# Fitting a nanobody to a greasy pocket with a charged rim

The antibiotic biosynthesis monooxygenase from Cupriavidus presents a mixed chemical problem. A largely hydrophobic pocket lies between its helices and strands, bordered by arginines, lysines and aspartates. A nanobody has to cover the nonpolar surface while compensating the charged groups for any water it displaces.

Target sequence: MLAVVAQIKVKPGAEAEFEKVAAELVAASRQEKGCLEYTLWRTAETGLYAFTEKYRDADAVDAHRKSEHFRSIGKAMGAFMDGPPNVLRLSAI

Starting nanobody: QVQLVESGGGSVQPGESLRLSCQASGRISSLNEMAWYRQAPGKQRELVARIASDGSTLYGDSAWGRFTISRDNTRNTVYLQMTSLNVEDTAVYYCNGEKYPGGNYFGFDEYWGRGTQVTVSS

The two are predicted to dock like this:
Amino acid sequence: MLAVVAQIKVKPGAEAEFEKVAAELVAASRQEKGCLEYTLWRTAETGLYAFTEKYRDADAVDAHRKSEHFRSIGKAMGAFMDGPPNVLRLSAI
Amino acid sequence: QVQLVESGGGSVQPGESLRLSCQASGRISSLNEMAWYRQAPGKQRELVARIASDGSTLYGDSAWGRFTISRDNTRNTVYLQMTSLNVEDTAVYYCNGEKYPGGNYFGFDEYWGRGTQVTVSS
């Protein structure tokens, strides 16, 4: 079982638009056969968000990144992001 | 614009080893991730192995314990060392690269090679 934690800072004033686009990514990602969890979180800091994601295996992670919804919606999310995300790739112990 | 060219494919017998190479037209250090995929006749393309710029690796179930991905920035090449080959490893093997414009993990450019055939038969 593999997990990803991605922290994203959003441009000031773009929070509502980011959340709308990111909700589409969450909904589509939850339909993936190998995706076990996909959740967007607000943090205590305005404009700072996190995704938490869980996958069955390496093939499931790859399928997510190659999906049409990741590539198209992920690109659209980039317009609202304030810099690159901080991404942790995790393996279960 | 990055171009990827695979080489090292061929016909081998079961139990033998083979090393695939993928040469990039630009520096491979500019690619955030490099990978090998394969597609057997009548099957979907599947991940074999992936290597990030920091050297971390991920192996698909079919490759685990038998195949090793590595990259050599001085030779501008990524390798797939395959050992203990069997008939189920017969496929076209593709090199793949990803570049994150502006460091954006979510919005990457993707590059594919044309593939190299690996055939395992007695």

Every structure described here, and every gain, loss or lack of change, is a computational estimate. Residues are numbered sequentially along each chain, without an antibody numbering scheme. Each trial modifies the working design, the best so far, and is compared with it.

## The aromatic residues of CDR3

The first trial gives the nanobody glutamate in place of Leu58 in CDR2 and, in CDR3, tyrosine in place of both Phe106 and Phe108 and aspartate in place of Glu110. The result is predicted to bind far better.

Tyr106 keeps much of the old ring's packing, against the target's Ile8, Phe51, Phe70 and Met77, while reaching Ala6 and hydrogen bonding to Glu53. Tyr108 still lies against target Arg65, Phe70 and Arg71, but adds hydrogen bonds to Arg71 and the Arg65 backbone. Asp110 preserves the salt bridges to target Lys66 and Arg71, and Glu58 only grazes target Ala58, where leucine rested. The new hydroxyls plausibly drive the gain, though this trial cannot divide the credit. All four substitutions enter the working design.

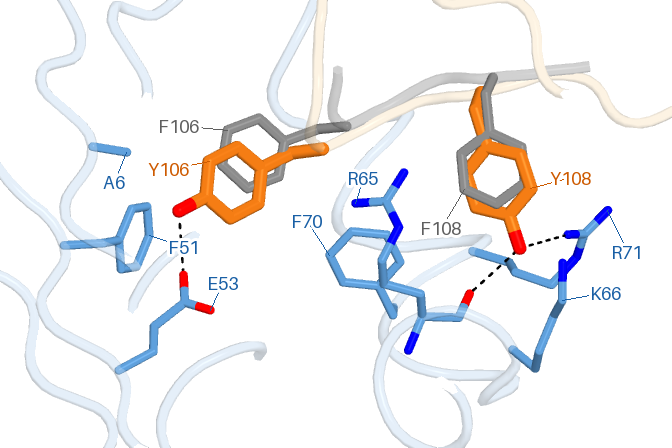
Tyrosine in place of Phe106 and Phe108, with old side chains gray, new ones orange, and target residues including Glu53, Arg65 and Arg71 blue. These views use one predicted model apiece and draw its polar contacts as dashes; a bond that most other predictions lack is treated as absent in the text.

The second trial, leucine in place of Tyr105, is predicted to be strongly deleterious. The tyrosine lies against target Arg65 and Val87, and its backbone hydrogen bonds to Arg65. The variant cannot be placed reliably on the target, suggesting that a branched side chain is a poor stand-in for the flat ring.

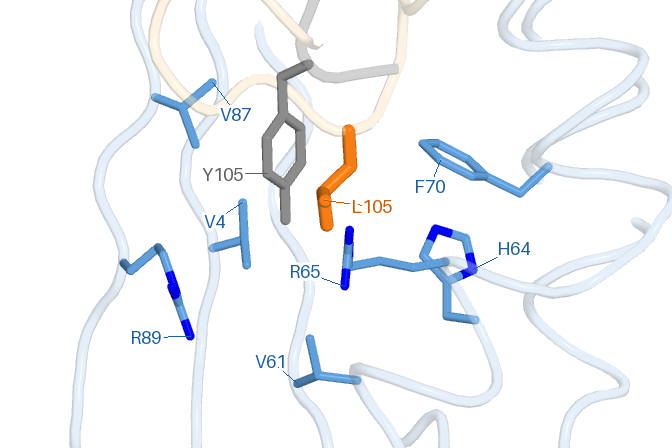
Leucine in place of Tyr105, near target Arg65, Val87 and Arg89.

Next come arginine in place of Glu98, tryptophan in place of Tyr100, proline in place of Gly102 and aspartate in place of Asn104. This CDR3 variant is predicted to bind much worse, and its position is uncertain. Glu98 normally pairs with target Arg65 and Lys66, so reversing its charge could create repulsion. The hydrogen bonds made by Tyr100 and Asn104 are also at risk.

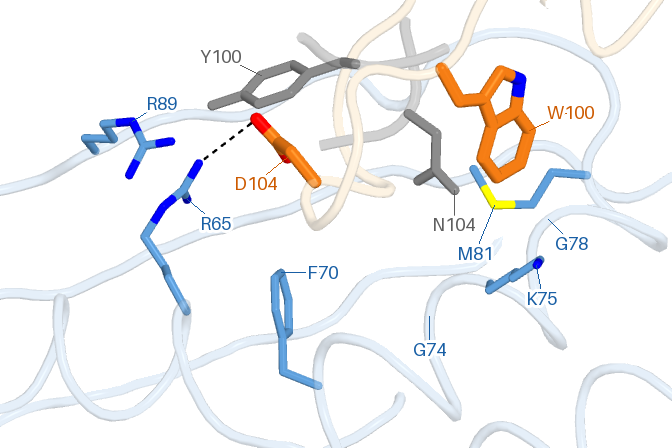
Tryptophan in place of Tyr100 and aspartate in place of Asn104, with target Arg65, Gly74 and Met81.

With phenylalanine in place of Tyr108, the nanobody is predicted to bind far worse. No dependable complex emerges, but only a hydroxyl is removed, which points to the hydrogen bonds with target Arg65 and Arg71. Although the starting design has phenylalanine here, the working design appears to rely on tyrosine.

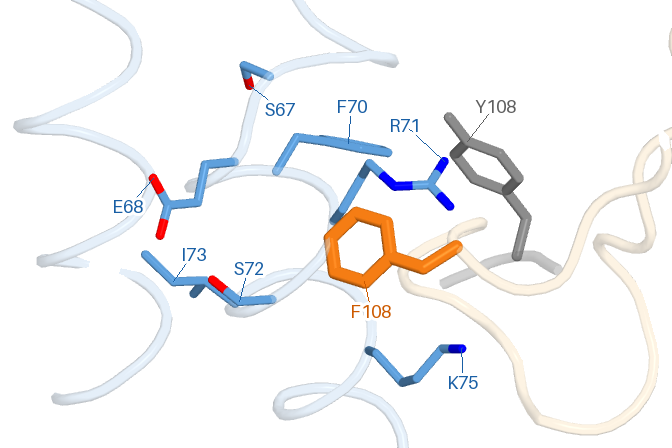
Phenylalanine in place of Tyr108, overlaid on the earlier pose beside target Phe70 and Arg71.

## The pocket and its edges

The fifth trial combines serine in place of Glu33, tryptophan in place of both Asn96 and Asn104, and phenylalanine in place of Tyr106. The set is predicted to be highly deleterious. It removes the groups that link CDR1 to target Arg89 and CDR3 to target Glu53, and adds two bulky rings. Without a trustworthy structure, any of these could be responsible.

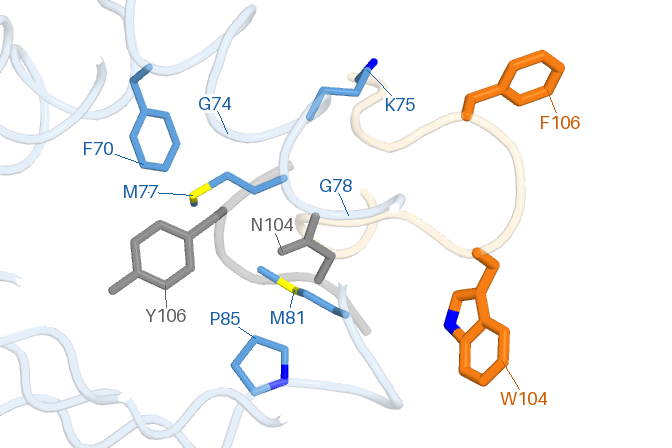
Phenylalanine in place of Tyr106 and tryptophan in place of Asn104, overlaid on the earlier pose near target Phe70, Met77 and Met81.

Asparagine in place of both Gly102 and Gly107, with glutamate in place of Asp109, is predicted to be roughly neutral. Asn107 settles against target Lys75, while position 109 loses its salt bridge to that lysine. Position 102 still only brushes target Pro84. Gains and losses may cancel, and the working design stays unchanged.

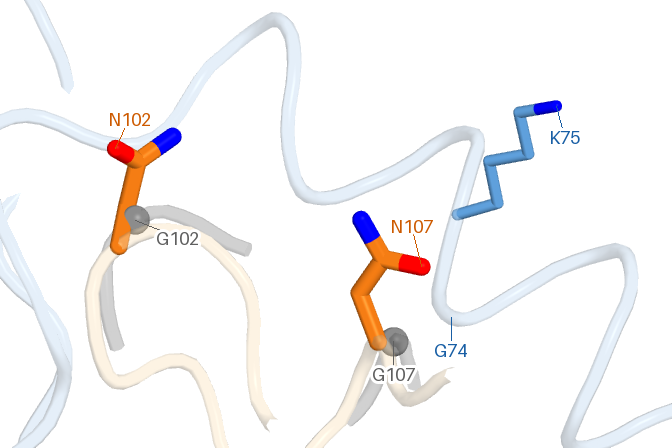
Asparagine in place of Gly107 and Gly102, with target Gly74 and Lys75.

The seventh trial puts isoleucine in place of Arg50, aspartate in place of Glu98, and phenylalanine in place of both Asn104 and Tyr108. Predicted binding is far worse, with no clear docking arrangement. Losing the Tyr108 hydroxyl is already costly alone. In addition, isoleucine cannot keep Arg50's salt bridge to target Asp62, and the shorter Asp98 may struggle to reach its partners.

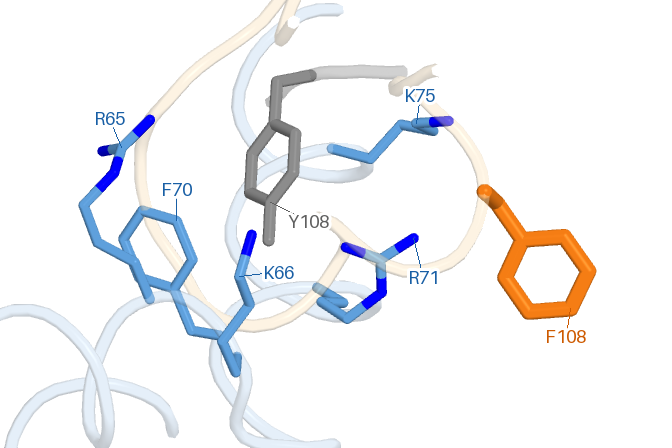
Phenylalanine in place of Tyr108, superimposed on the earlier pose with target Arg65, Phe70 and Arg71.

Glutamate in place of Asn96, threonine in place of Glu98 and isoleucine in place of Asn104 are together predicted to be very deleterious. The new contacts are unresolved, but threonine lacks the charge for Glu98's salt bridges, and a new acid at 96 apparently fails to rescue the combination. Isoleucine's side chain also cannot hydrogen bond to the backbone of target Gly74, Asn104's partner.

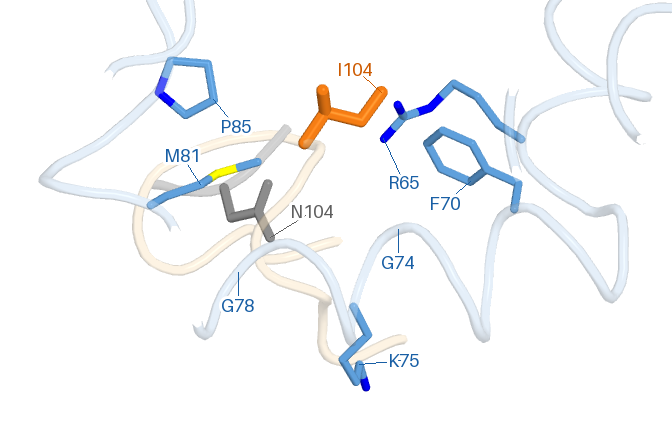
Isoleucine in place of Asn104, set onto the earlier pose near target Gly74, Met81 and Pro85.

The ninth trial tests asparagine in place of Gly107 alone, and it is predicted to be beneficial. Where glycine hardly reaches the target helix, asparagine rests against its Lys75, and the nanobody's Asn104 gains contact with target Pro85. This closer fit seems to outweigh the loss of Asp109's salt bridge to that lysine. The companion substitutions in the sixth trial probably masked the benefit. Asn107 joins the working design.

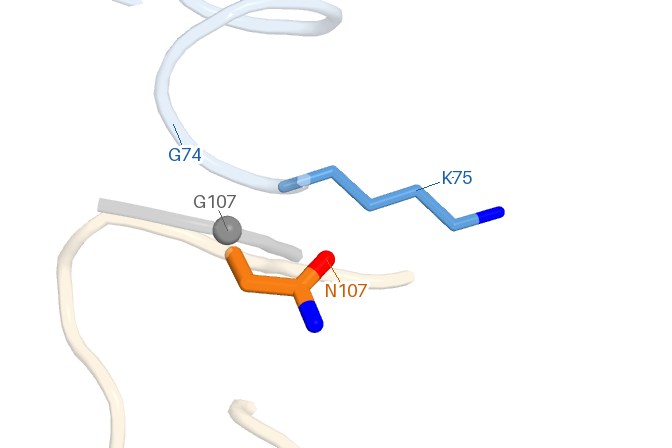
Asparagine in place of Gly107, beside target Gly74 and Lys75.

## CDR1 and CDR2

With leucine in place of Ile28, isoleucine in place of Leu31 and alanine in place of Thr57, the nanobody is predicted to bind better. None of these positions touches the target consistently, before or after. Tyr105 picks up contact with target Val4, but the contacts do not reveal how the substitutions help. All three are carried forward.

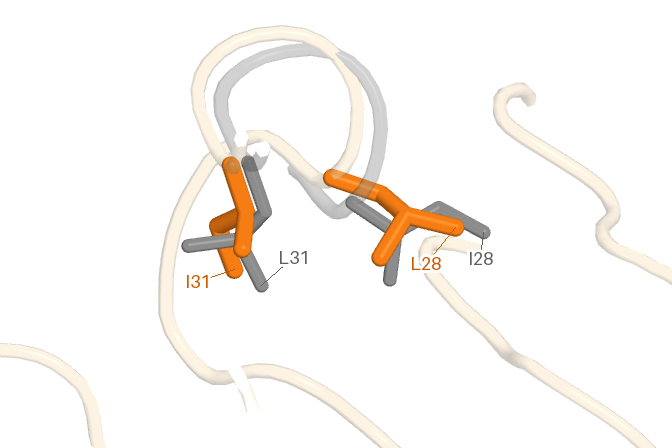
Leucine in place of Ile28 and isoleucine in place of Leu31, with no target residue close enough to draw.

## CDR3 across the rim and pocket

The eleventh trial introduces methionine in place of Glu98 and glutamate in place of both Tyr100 and Gly103. It is predicted to be strongly deleterious, and yields no settled complex. Methionine gives up the salt bridges to target Arg65 and Lys66, while the new acids occupy positions that only skimmed the target. The placement of a charge may matter more than the loop's net charge.

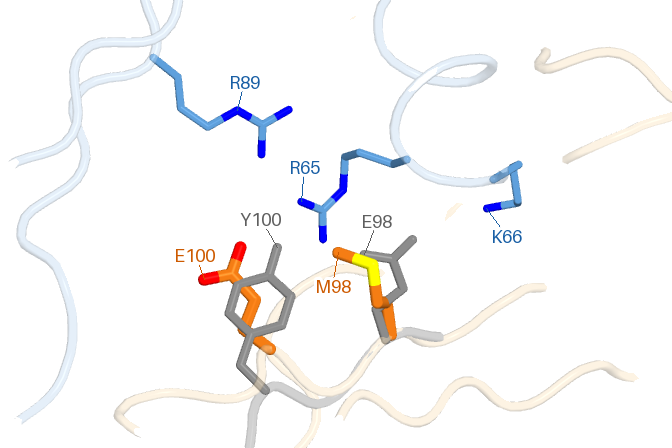
Methionine in place of Glu98 and glutamate in place of Tyr100, overlaid on the earlier pose with target Arg65, Lys66 and Arg89.

A variant with histidine in place of Tyr100, serine in place of Asn104 and leucine in place of Tyr105 is predicted to bind much worse. Its geometry is uncertain, but the second trial suggests that Leu105 could account for the loss. Serine may also cover less of target Met81 and Pro85 than Asn104 does.

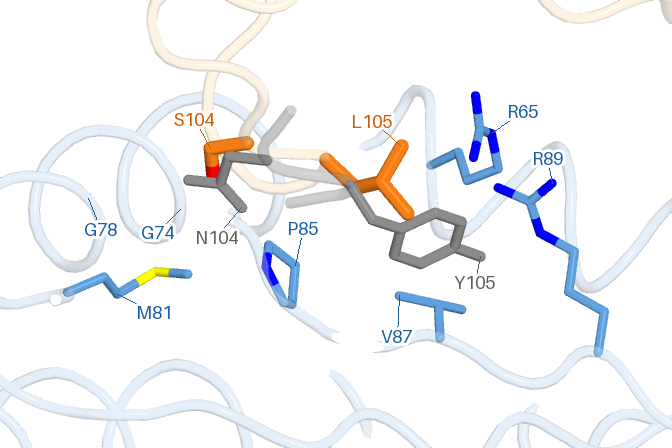
Leucine in place of Tyr105 and serine in place of Asn104, near target Arg65, Met81, Pro85 and Val87.

Arginine in place of Tyr106 is predicted to be severely deleterious. Arginine could in principle pair with target Glu53, yet no convincing fit appears. The tyrosine sits among the target's Ala6, Ile8, Phe51, Phe70 and Met77, where burying a charge probably costs more than a salt bridge repays.

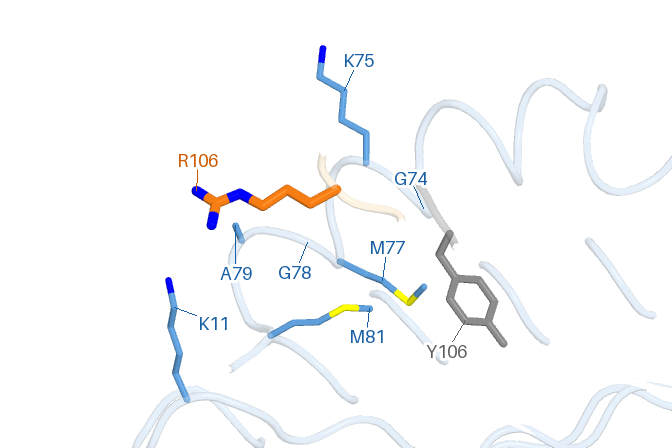
Arginine in place of Tyr106, laid onto the earlier pose near target Gly74, Met77 and Met81.

The fourteenth trial has serine in place of Tyr105, lysine in place of Tyr108 and phenylalanine in place of Asp110. This nanobody is predicted to bind far worse and has no reliable orientation. Two packing rings disappear along with Asp110's salt bridge to target Arg71, and the basic rim may repel the added lysine.

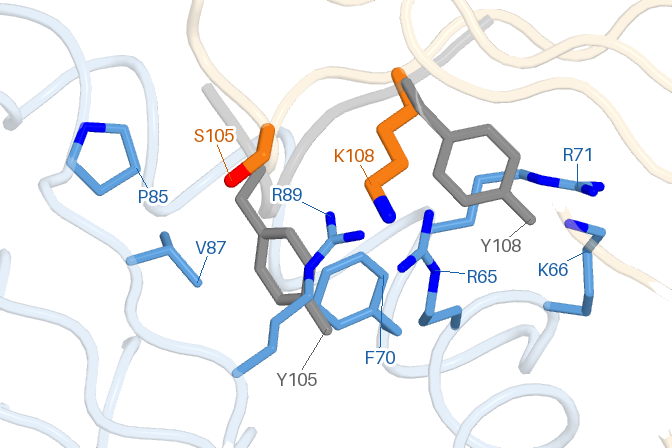
Serine in place of Tyr105 and lysine in place of Tyr108, with target Arg65, Phe70, Arg71 and Val87.

Histidine in place of Glu33, arginine in place of Gly103, threonine in place of Asn104 and phenylalanine in place of Tyr106 follow. Together they are predicted to be highly deleterious, leaving the complex poorly defined. As in the fifth trial, target Arg89 loses an acidic partner and Glu53 loses the tyrosine hydroxyl, although neither effect is isolated.

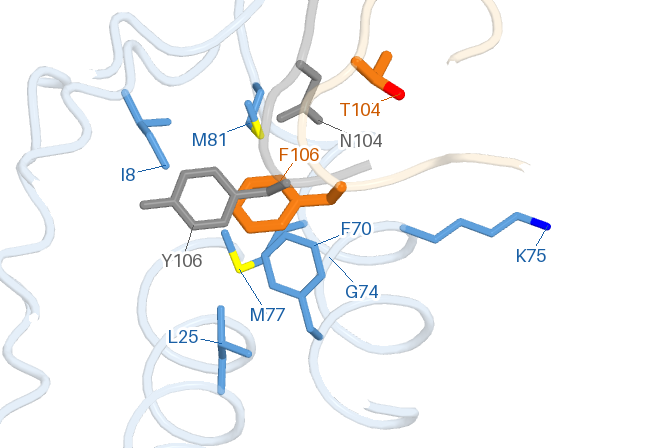
Phenylalanine in place of Tyr106 and threonine in place of Asn104, among target Ile8, Phe70, Met77 and Met81.

With asparagine in place of each of Glu58, Tyr100 and Tyr105, predicted binding is much worse. In the working design, Glu58 now forms a salt bridge with target Arg89, and Tyr105 lies against target Val4, Arg65, Val87 and Arg89. The variant's contacts cannot be assigned, but asparagine offers neither the charge nor the broad ring, a likely reason for the decline.

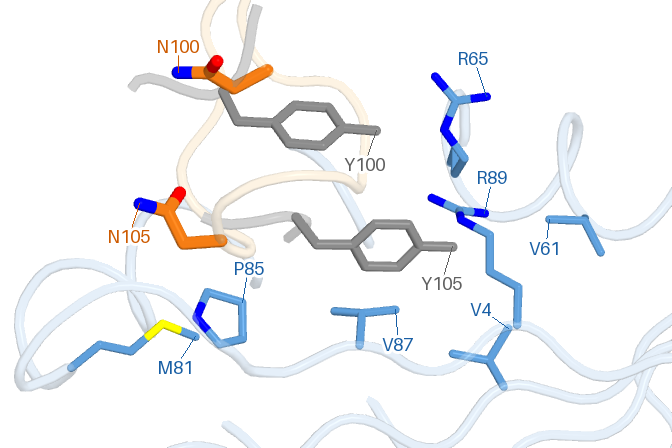
Asparagine in place of Tyr105 and Tyr100, near target Val4, Arg65, Val87 and Arg89.

## The whole interface

The best design overall comes from the tenth trial and is predicted to bind far better than the start. It carries Leu28, Ile31, Ala57, Glu58, Tyr106, Asn107, Tyr108 and Asp110, and its complex is modelled with confidence.

Final nanobody: QVQLVESGGGSVQPGESLRLSCQASGRLSSINEMAWYRQAPGKQRELVARIASDGSAEYGDSAWGRFTISRDNTRNTVYLQMTSLNVEDTAVYYCNGEKYPGGNYYNYDDYWGRGTQVTVSS

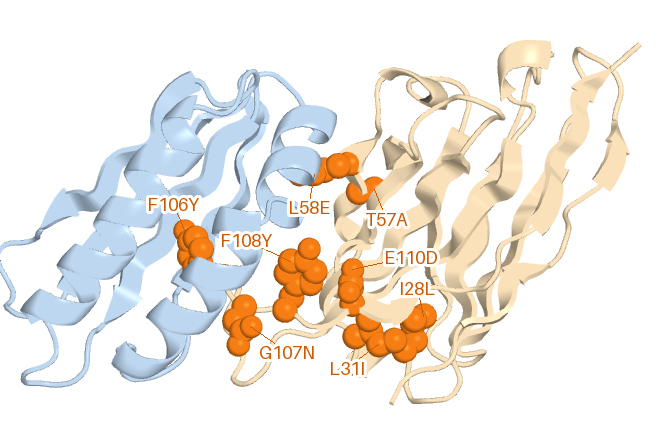
The final complex, with the target pale blue, the nanobody pale orange and side chains that differ from the start as orange spheres.

The predictions favor three CDR3 tyrosines at the center of the interface. Tyr105 spreads between target Arg65 and the strands, Tyr106 fills the hydrophobic pocket while reaching target Glu53, and Tyr108 combines packing with hydrogen bonds to target Arg65 and Arg71. At 107, asparagine is preferred to glycine.

Around this center, they favor matched charges: the nanobody's Glu98 with target Arg65 and Lys66, Asp110 with target Arg71, Glu33 and Glu58 with target Arg89, and Arg50 with target Asp62. These pairings are less certain, as is the preference for Asn104, because those positions change only in combinations. The predictions argue against removing the acids, and most directly against trading the ring at 105 for leucine, putting arginine into the pocket at 106 or dropping the hydroxyl at 108.